The target was an RNA-binding S4 domain-containing protein from a Saprospiraceae bacterium.

Target sequence: MTSNKLRIDKWLWCVRIFKSRSIAAEYCRKGRVQCGDQELKPSSQIENGMVITVRKDSIRYSYRICSLPAQRLSATLAKDCFENLTPQEELNRLHEKQTSHFYRSDGIRPTKKERRELEEFLEDF

Starting minibinder sequence: SKELERLYEKFSGALLFIVKIVERHQPSPNIHREARELLDEYLRKGRGFVDEMEDSDMSEEERVDAVKQQFRFYINEFLEELMEIVRKYSQ

This is the structural model for those sequences.
Amino acid sequence: MTSNKLRIDKWLWCVRIFKSRSIAAEYCRKGRVQCGDQELKPSSQIENGMVITVRKDSIRYSYRICSLPAQRLSATLAKDCFENLTPQEELNRLHEKQTSHFYRSDGIRPTKKERRELEEFLEDF
Amino acid sequence: SKELERLYEKFSGALLFIVKIVERHQPSPNIHREARELLDEYLRKGRGFVDEMEDSDMSEEERVDAVKQQFRFYINEFLEELMEIVRKYSQ
């Protein structure tokens, strides 16, 4: 073995943080995956002990990297590859509806009926 | 499967409904055109993911969970991109 490093986009996919490597790479390109203040490119190399943040669903998740698998793992095995360091206050925000920012911004204000109908579409997600 | 198709119908209905809300509040033909292009892109992505899950060797429960998570991701990305379109033509 010549390296104990792995691309961040592959790691995110291997440990099941994202359902596809393509989505993981897209999040990196959008600046949503960081180590400290540094945005990670899809090709950025990571190693054990690094702490990364991933911004998704309006939550800033924090993970310490614990192992670097060569292939995508089962959910059970994936949990052993990182330690979830996300502060509880960030986790509390997970309970907000996904569309709350849509309702409040950019001059778009759905009616009460529209909000109810949209929420019915979204209840499974 | 029936459940995966039901999820796709709810996903596509949500995206279409969001576009219609935007179209009602924003008169710009450029916003309407780009919103509809974005809708078509995400409908294709959603259909493709459902097809991928139908062909997988996962259990039905695992497929349903995967589709729910993926569609949640797609809806969030769709909303961000749609609002960028609105801001682009609103100054």
């Amino acid at each position: 073995m010549t390296s104990n490093k792995l691309r961040i986009d592959k790691w995110l996919w291997c440990v099941r943080i994202f359902k596809s490597r393509s989505i993981a790479a897209e999040y990196c390109r959008k600046g949503r995956v960081q180590c400290g203040d540094q945005e990670l490119k899809p090709s950025s190399q990571i190693e054990n002990g690094m702490v990364i943040t991933v911004r998704k669903d309006s939550i800033r998740y924090s993970y310490r990297i614990c192992s670097l698998p060569a292939q995508r793992l089962s959910a059970t095995l994936a949990k052993d590859c990182f330690e979830n360091l996300t502060p509880q206050e960030e986790l509390n925000r997970l309970h907000e509806k996904q569309t709350s920012h849509f309702y409040r911004s950019d001059g778009i204000r759905p009616t009460k009926k529209e909000r109810r109908e949209l929420e019915e579409f979204l209840e499974d997600f | 499967s029936k459940e995966l198709e039901r999820l796709y119908e709810k996903f596509s209905g949500a995206l279409l409904f969001i576009v219609k809300i935007v179209e009602r509040h924003q008169p710009s033909p450029n916003i309407h055109r780009e919103a509809r292009e974005l809708l078509d892109e995400y409908l294709r992505k959603g259909r493709g993911f459902v097809d991928e899950m139908e062909d997988s060797d996962m259990s039905e429960e695992e497929r349903v969970d995967a589709v729910k998570q993926q569609f949640r991701f797609y809806i969030n990305e769709f909303l961000e991109e749609l609002m960028e379109i609105v801001r682009k033509y609103s100054q």

All structures and binding effects described here were computed, and would need to be confirmed by experiment.

The first design carried K68->Q in the binder's third helix and, set against the starting sequence, was predicted to be an equivalent binder. The change removed a positive charge while keeping a long polar side chain. Neither version could be placed on the target with confidence, so there were no contacts to compare, and the starting sequence was retained.

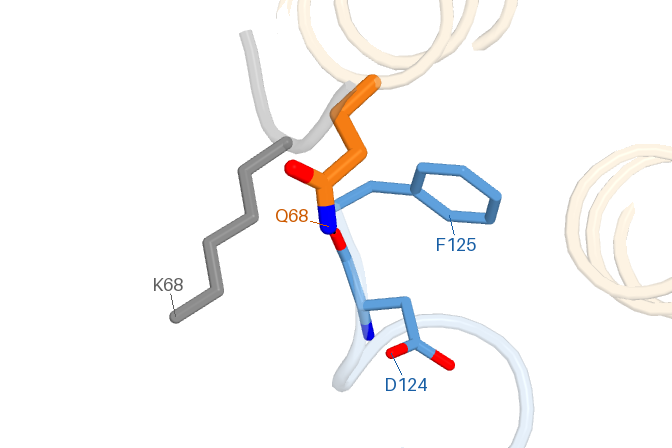
K68->Q near target D124 and F125, with the old side chain in gray, the new one in orange and target residues in blue. The close-ups each come from a single predicted structure, whose polar contacts are dashed; the text goes by what most predictions agree on, which may be fewer bonds.

The next design combined L7->V and F11->M in the first helix with E81->Q in the third, and tied with the starting sequence on predicted affinity. Shrinking a leucine, replacing an aromatic ring and neutralizing an acid still produced no well-defined complex. None of these changes was kept.

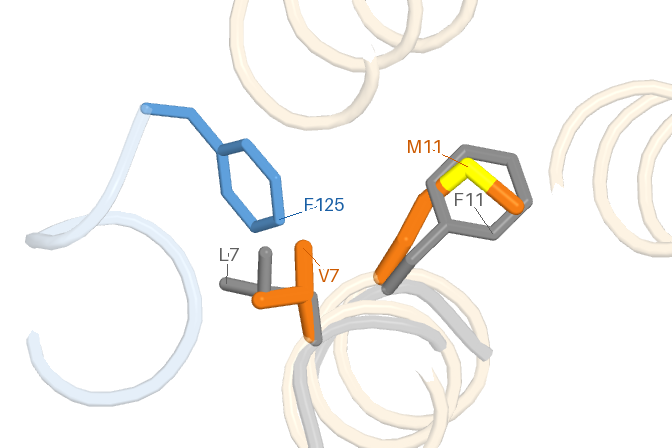
L7->V and F11->M beside target F125, with the old binder superimposed on the new pose.

When F17->L was introduced into the first helix, binding was predicted to improve. The binder now adopted a definite pose, with its L17 lying against target E117, L118 and F121 on a helix near the target's C-terminus. Leucine is hydrophobic but smaller than phenylalanine, and probably fitted this surface where the rigid ring could not. This became the best design so far.

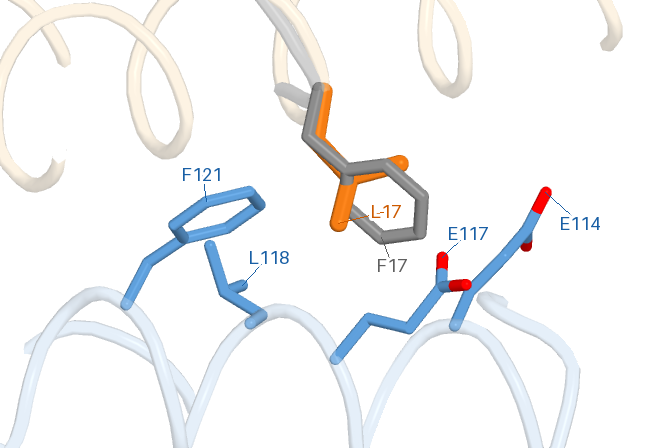
F17->L with target E114, E117, L118 and F121, the old binder overlaid on the new pose.

A design with A14->E, M53->Y and V86->I seemed, in the predictions, to bind less strongly than the best design so far. It lost the defined pose and was dropped. Binder A14 had nestled against target F121 and L122, whereas M53 had no consistent contact and V86 only grazed target D106 and I108. A larger, charged side chain pushed into a hydrophobic patch was the likeliest cause, although A14->E was not tested alone.

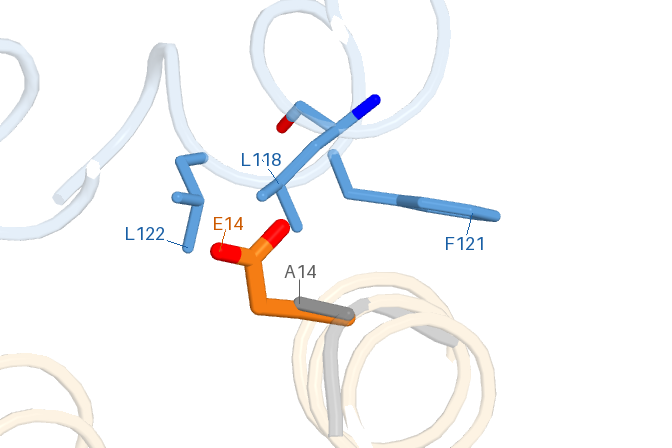
A14->E beside target L118, F121 and L122, with the variant placed on the earlier pose.

The computed verdict on L7->A, M58->I and D65->H was that together they destabilized binding, and they were discarded. No reliable pose remained. Of the changed binder residues, only L7 had steadily touched the target, at D124 and F125. Trimming it to alanine plausibly removed useful hydrophobic contact, though the changes in the loop and third helix may have contributed.

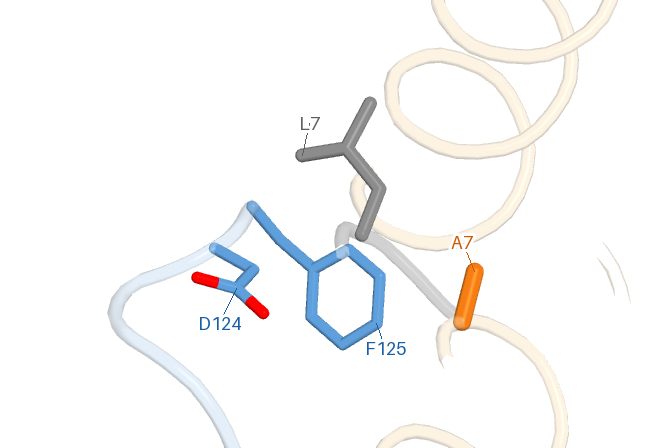
L7->A next to target D124 and F125.

Under I18->V, predicted binding was preserved. Valine at this first-helix position touched target F102 and L118 just as isoleucine had, so the patch apparently tolerated a slightly smaller hydrophobic group. With nothing gained, I18 stayed.

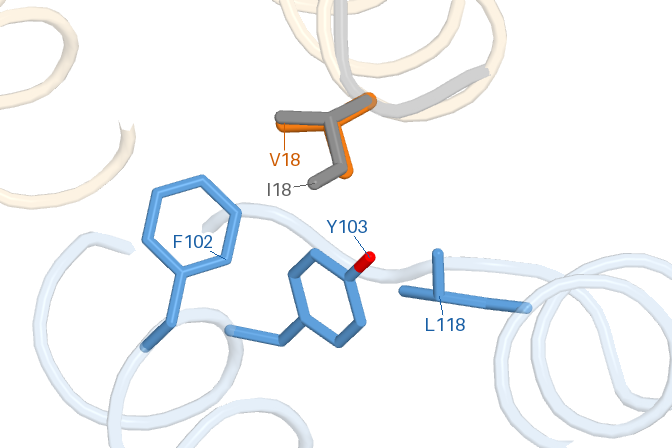
I18->V among target F102, Y103 and L118, with the old binder superimposed on the new pose.

The design bearing I21->F, R24->M and M83->F, set against the best design so far, was predicted to be a far weaker binder. It could no longer be positioned reliably and was rejected. Binder I21 had rested on target P110 and E114, R24 had formed a salt bridge with E114, and M83 had lain against F102, D106 and I108. Crowding by either new ring, or loss of the charge pair, could have been responsible.

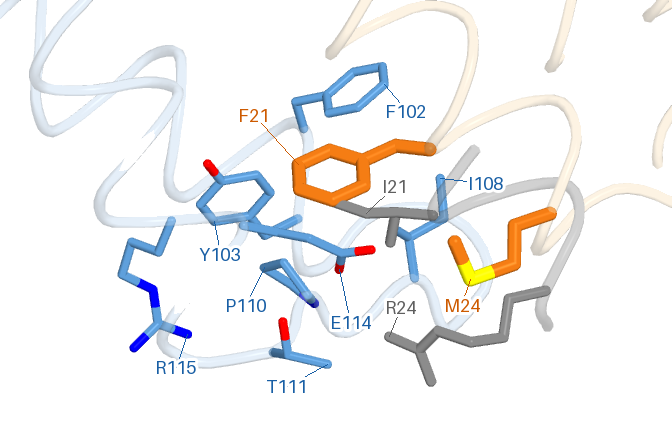
I21->F and R24->M near target F102, I108, P110 and E114.

Against the best design so far, the combination of L17->D, M58->Y and L79->M lost on predicted affinity and was not adopted. The pose again became uncertain. Aspartate removed the hydrophobic contact of binder L17 and would have put a negative charge beside target E117, a plausible source of repulsion. However, binder L79 had also been at the interface, against target Q98 and F102, so position 17 could not take all the blame. Binder M58 had made no stable contact.

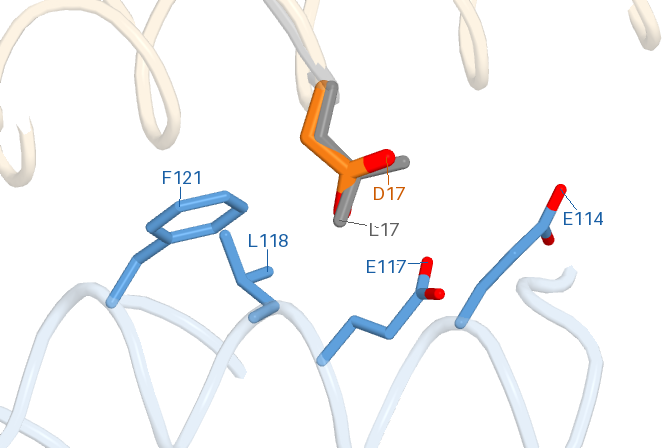
L17->D beside target E114, E117, L118 and F121, with the variant placed on the earlier pose.

With R24->K, F73->Y and L79->D introduced, binding was expected to stay about the same. Binder K24 kept the salt bridge to target E114, Y73 reached target I23, and D79 traded packing on target Q98 and F102 for a salt bridge with R104. The pose shifted, giving binder I21 and M83 new partners but separating V22 from target F102 and H25 from target R109. Gains and losses apparently balanced, and the changes were left out.

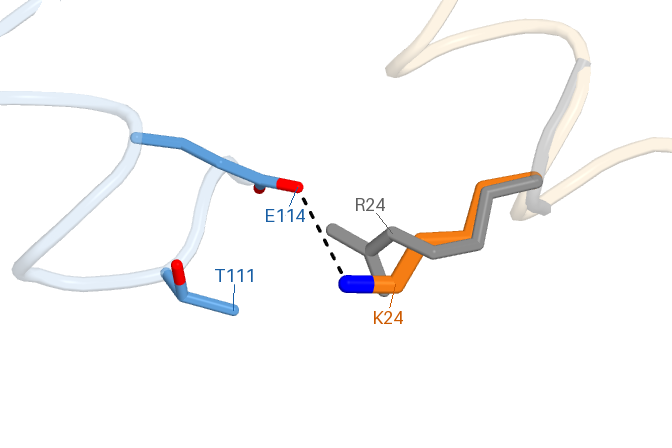
R24->K with target T111 and E114, the old binder overlaid on the new pose.

The design with Q69->M and R72->G, both in the third helix, appeared in the models to bind about as strongly as the best design so far. Binder M69 settled against target F82 and N84, where glutamine had only brushed N84. Glycine gave up the arginine's packing and hydrogen bond with target F125, but its backbone bonded to target Q98, and binder K68 gained a salt bridge with target D124. This exchange of contacts was not carried forward.

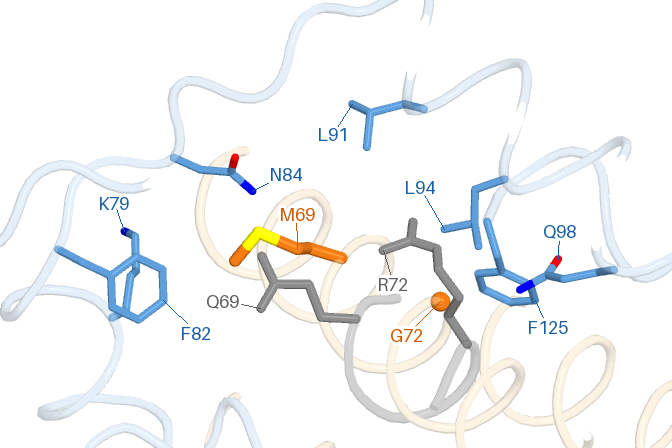
R72->G and Q69->M among target F82, N84, Q98 and F125.

The computed verdict on Q70->M with M83->L, also in the third helix, was that they strongly stabilized binding. Binder Q70 had lacked a regular partner, but methionine packed against target I23 and E26 on a helix near the target's N-terminus. Binder L83 lay against target S105, where M83 had touched F102, D106 and I108. In addition, binder Q69 now met target F18 and I23, and binder H25 reached target G107. A hydrophobic side chain at position 70 may have anchored the binder to this additional surface, although the two changes were never separated. Both entered the best design so far.

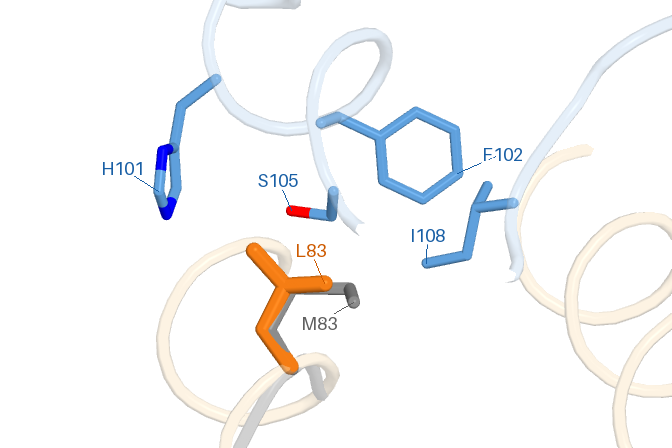
M83->L with target H101, F102, S105 and I108, the old binder superimposed on the new pose.

Under K68->I and R87->L, modelled binding was maintained. Binder I68 packed on target F125, which the lysine had only skimmed, while L87 lost the arginine's faint contact with target H101 and S105. Making these peripheral positions hydrophobic brought no evident benefit, and neither change was kept.

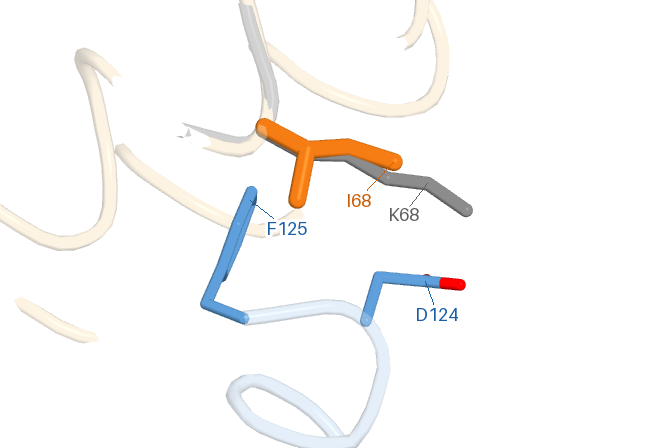
K68->I beside target D124 and F125.

The H25->N design, set against the best design so far, was a comparable binder by prediction. Histidine, at the end of the first helix, had packed along target G107, I108 and R109 and hydrogen-bonded to the R109 backbone. The smaller asparagine scarcely reached this loop, and binder K10 lost contact with target F121. Binder R24 took over the bond to the R109 backbone, which may have compensated. Histidine was retained at this stage.

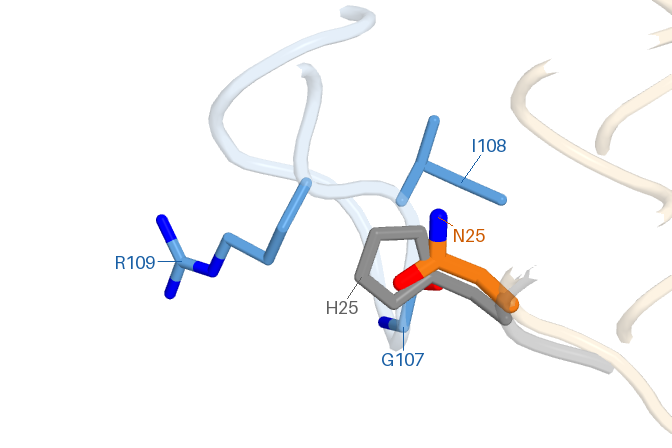
H25->N along target G107, I108 and R109.

The design carrying I21->Y and F71->I lost heavily on predicted affinity and was set aside. It had no dependable pose. Binder I21 had sat against target P110 and E114, and F71 against target F125. Both designs with an aromatic ring at position 21 had now fared badly, which suggested limited room there. Each included other changes, however, and here the loss of an aromatic partner for target F125 was also a credible cause.

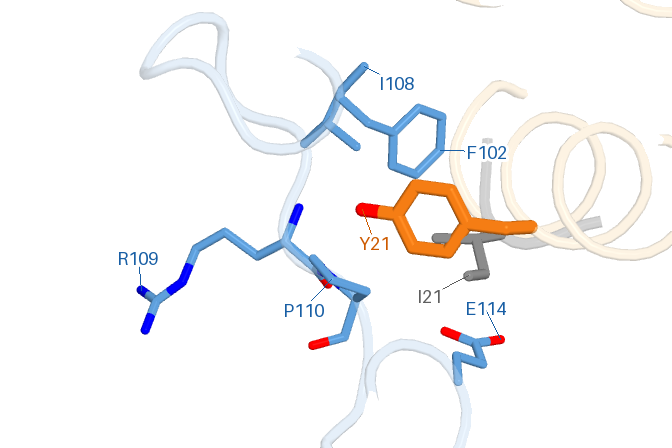
I21->Y near target F102, I108, R109, P110 and E114.

When R6->M and L17->K were introduced into the first helix, binding was predicted to remain much as it was. Binder M6 gave up the salt bridge to target D124. Binder K17 lost the leucine's contact with target F121 but still packed on L118 and formed a salt bridge with E117. Unlike aspartate, lysine offered both a long aliphatic stem and a complementary charge, which probably explained why it was tolerated. Neighboring contacts were both gained and lost, and the best design so far was unchanged.

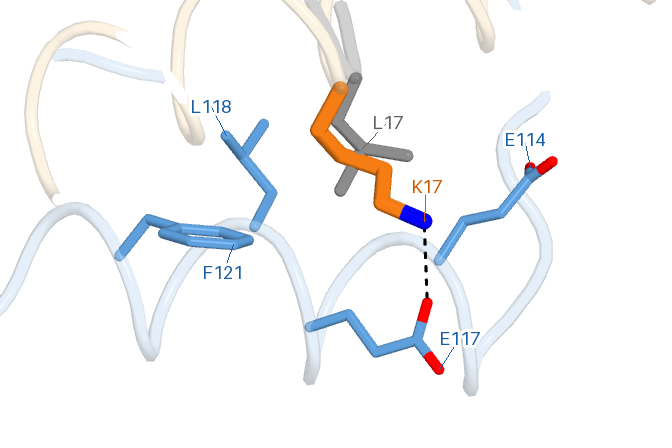
L17->K with target E114, E117, L118 and F121.

A design combining I18->F, H25->N and L79->V seemed, from the calculations, to bind more strongly than the best design so far. Binder F18 kept the contacts with target F102 and L118 and extended to L122, while V79 still touched F102. Binder I21 also gained target F102 and L118. Binder N25 packed only on target R109, with R24 again bonding to that residue's backbone, and binder R72 drew away from target Q98. Since H25->N had been neutral alone, the gain probably came from fuller packing around target F102, though the roles of F18 and V79 could not be separated. All three changes were carried forward.

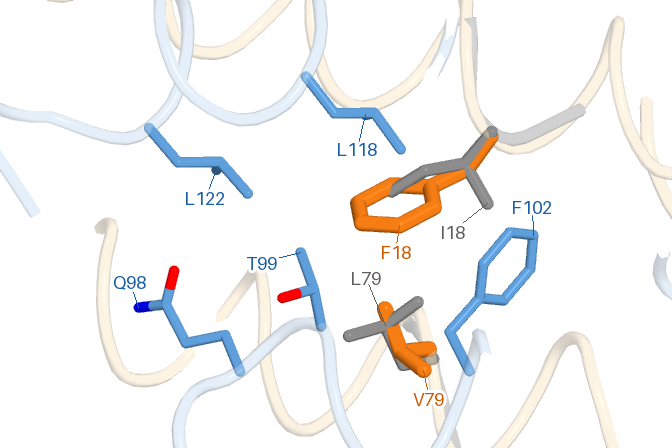
I18->F and L79->V around target Q98, T99, F102, L118 and L122.

The computed verdict on Q69->F was that it severely destabilized binding, and it was rejected. By now binder Q69 packed against target F18, K19 and I23 and hydrogen-bonded to the K19 backbone. Phenylalanine could not form that bond and found no lasting contact. The links from binder Y42 to target K30, K45 to target E26 and D65 to target K19 also disappeared, while the third helix made new contacts with target K56, D57 and H101. Methionine had been tolerated here before this surface was engaged, so the glutamine's importance seemed to depend on the newer arrangement.

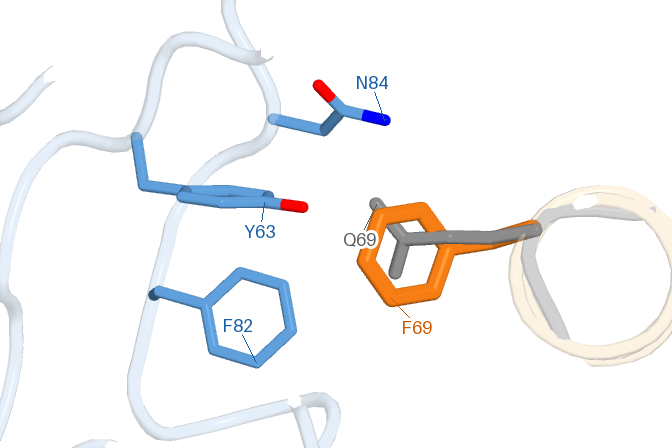
Q69->F with target Y63, F82 and N84, the old binder overlaid on the new pose.

Under F73->N, predicted binding was greatly impaired. The ring of binder F73 had lain across target E26, Y27, K30 and R32, where it could meet the tyrosine and the aliphatic portions of the charged side chains. The small, polar asparagine touched target D57 instead. Binder Y42 and K45 again lost their bonds to target K30 and E26, and binder I21 left target L118. Together with the earlier tolerance of tyrosine, this suggested that an aromatic ring here helped seat the binder. Phenylalanine was kept.

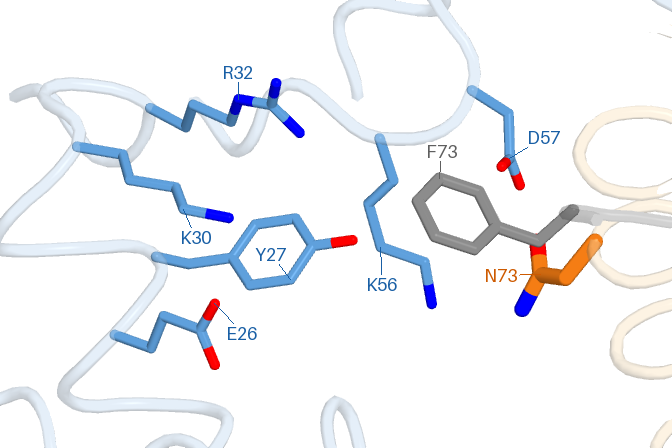
F73->N among target E26, Y27, K30, R32, K56 and D57.

The best design overall carried F17->L, I18->F, H25->N, Q70->M, L79->V and M83->L. It had a confidently modelled interface and was predicted to bind far better than the starting sequence.

Final minibinder sequence: SKELERLYEKFSGALLLFVKIVERNQPSPNIHREARELLDEYLRKGRGFVDEMEDSDMSEEERVDAVKQMFRFYINEFVEELLEIVRKYSQ

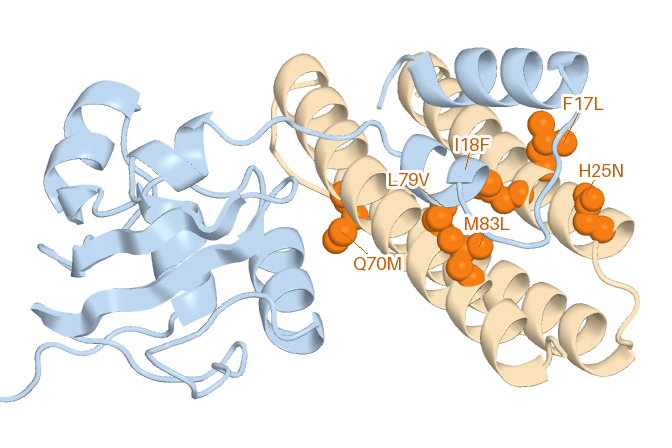
The whole final complex, with the target in pale blue, the binder in pale orange and side chains that differ from the start as orange spheres.

The predictions favored a binder that covered two surfaces of this target. The first was the hydrophobic patch formed by target F102, L118, F121, L122 and F125. It was best served by a small residue at binder position 14, leucine at 17, phenylalanine at 18 and isoleucine at 21. Binder L7, F11, F71 and I75 gathered around target F125, and the aliphatic V79 and L83 lay against target F102. Positive side chains at binder positions 6, 10 and 24 complemented the bordering target acids D124, E123 and E114, although the salt bridge from position 6 appeared dispensable.

On the second surface, from target F18 to R32, the predictions favored a hydrogen-bonding glutamine at binder position 69, methionine at 70 and an aromatic ring at 73. Binder Y42, K45, E77, E80 and E81 supplied polar partners for target E26, K30 and R32. The clearest choices to avoid were phenylalanine at binder positions 17 or 69 and a small polar residue at 73. Evidence from combined changes argued more tentatively against acids at 14 or 17, aromatic rings at 21 or 83, and smaller side chains at 7 or 71.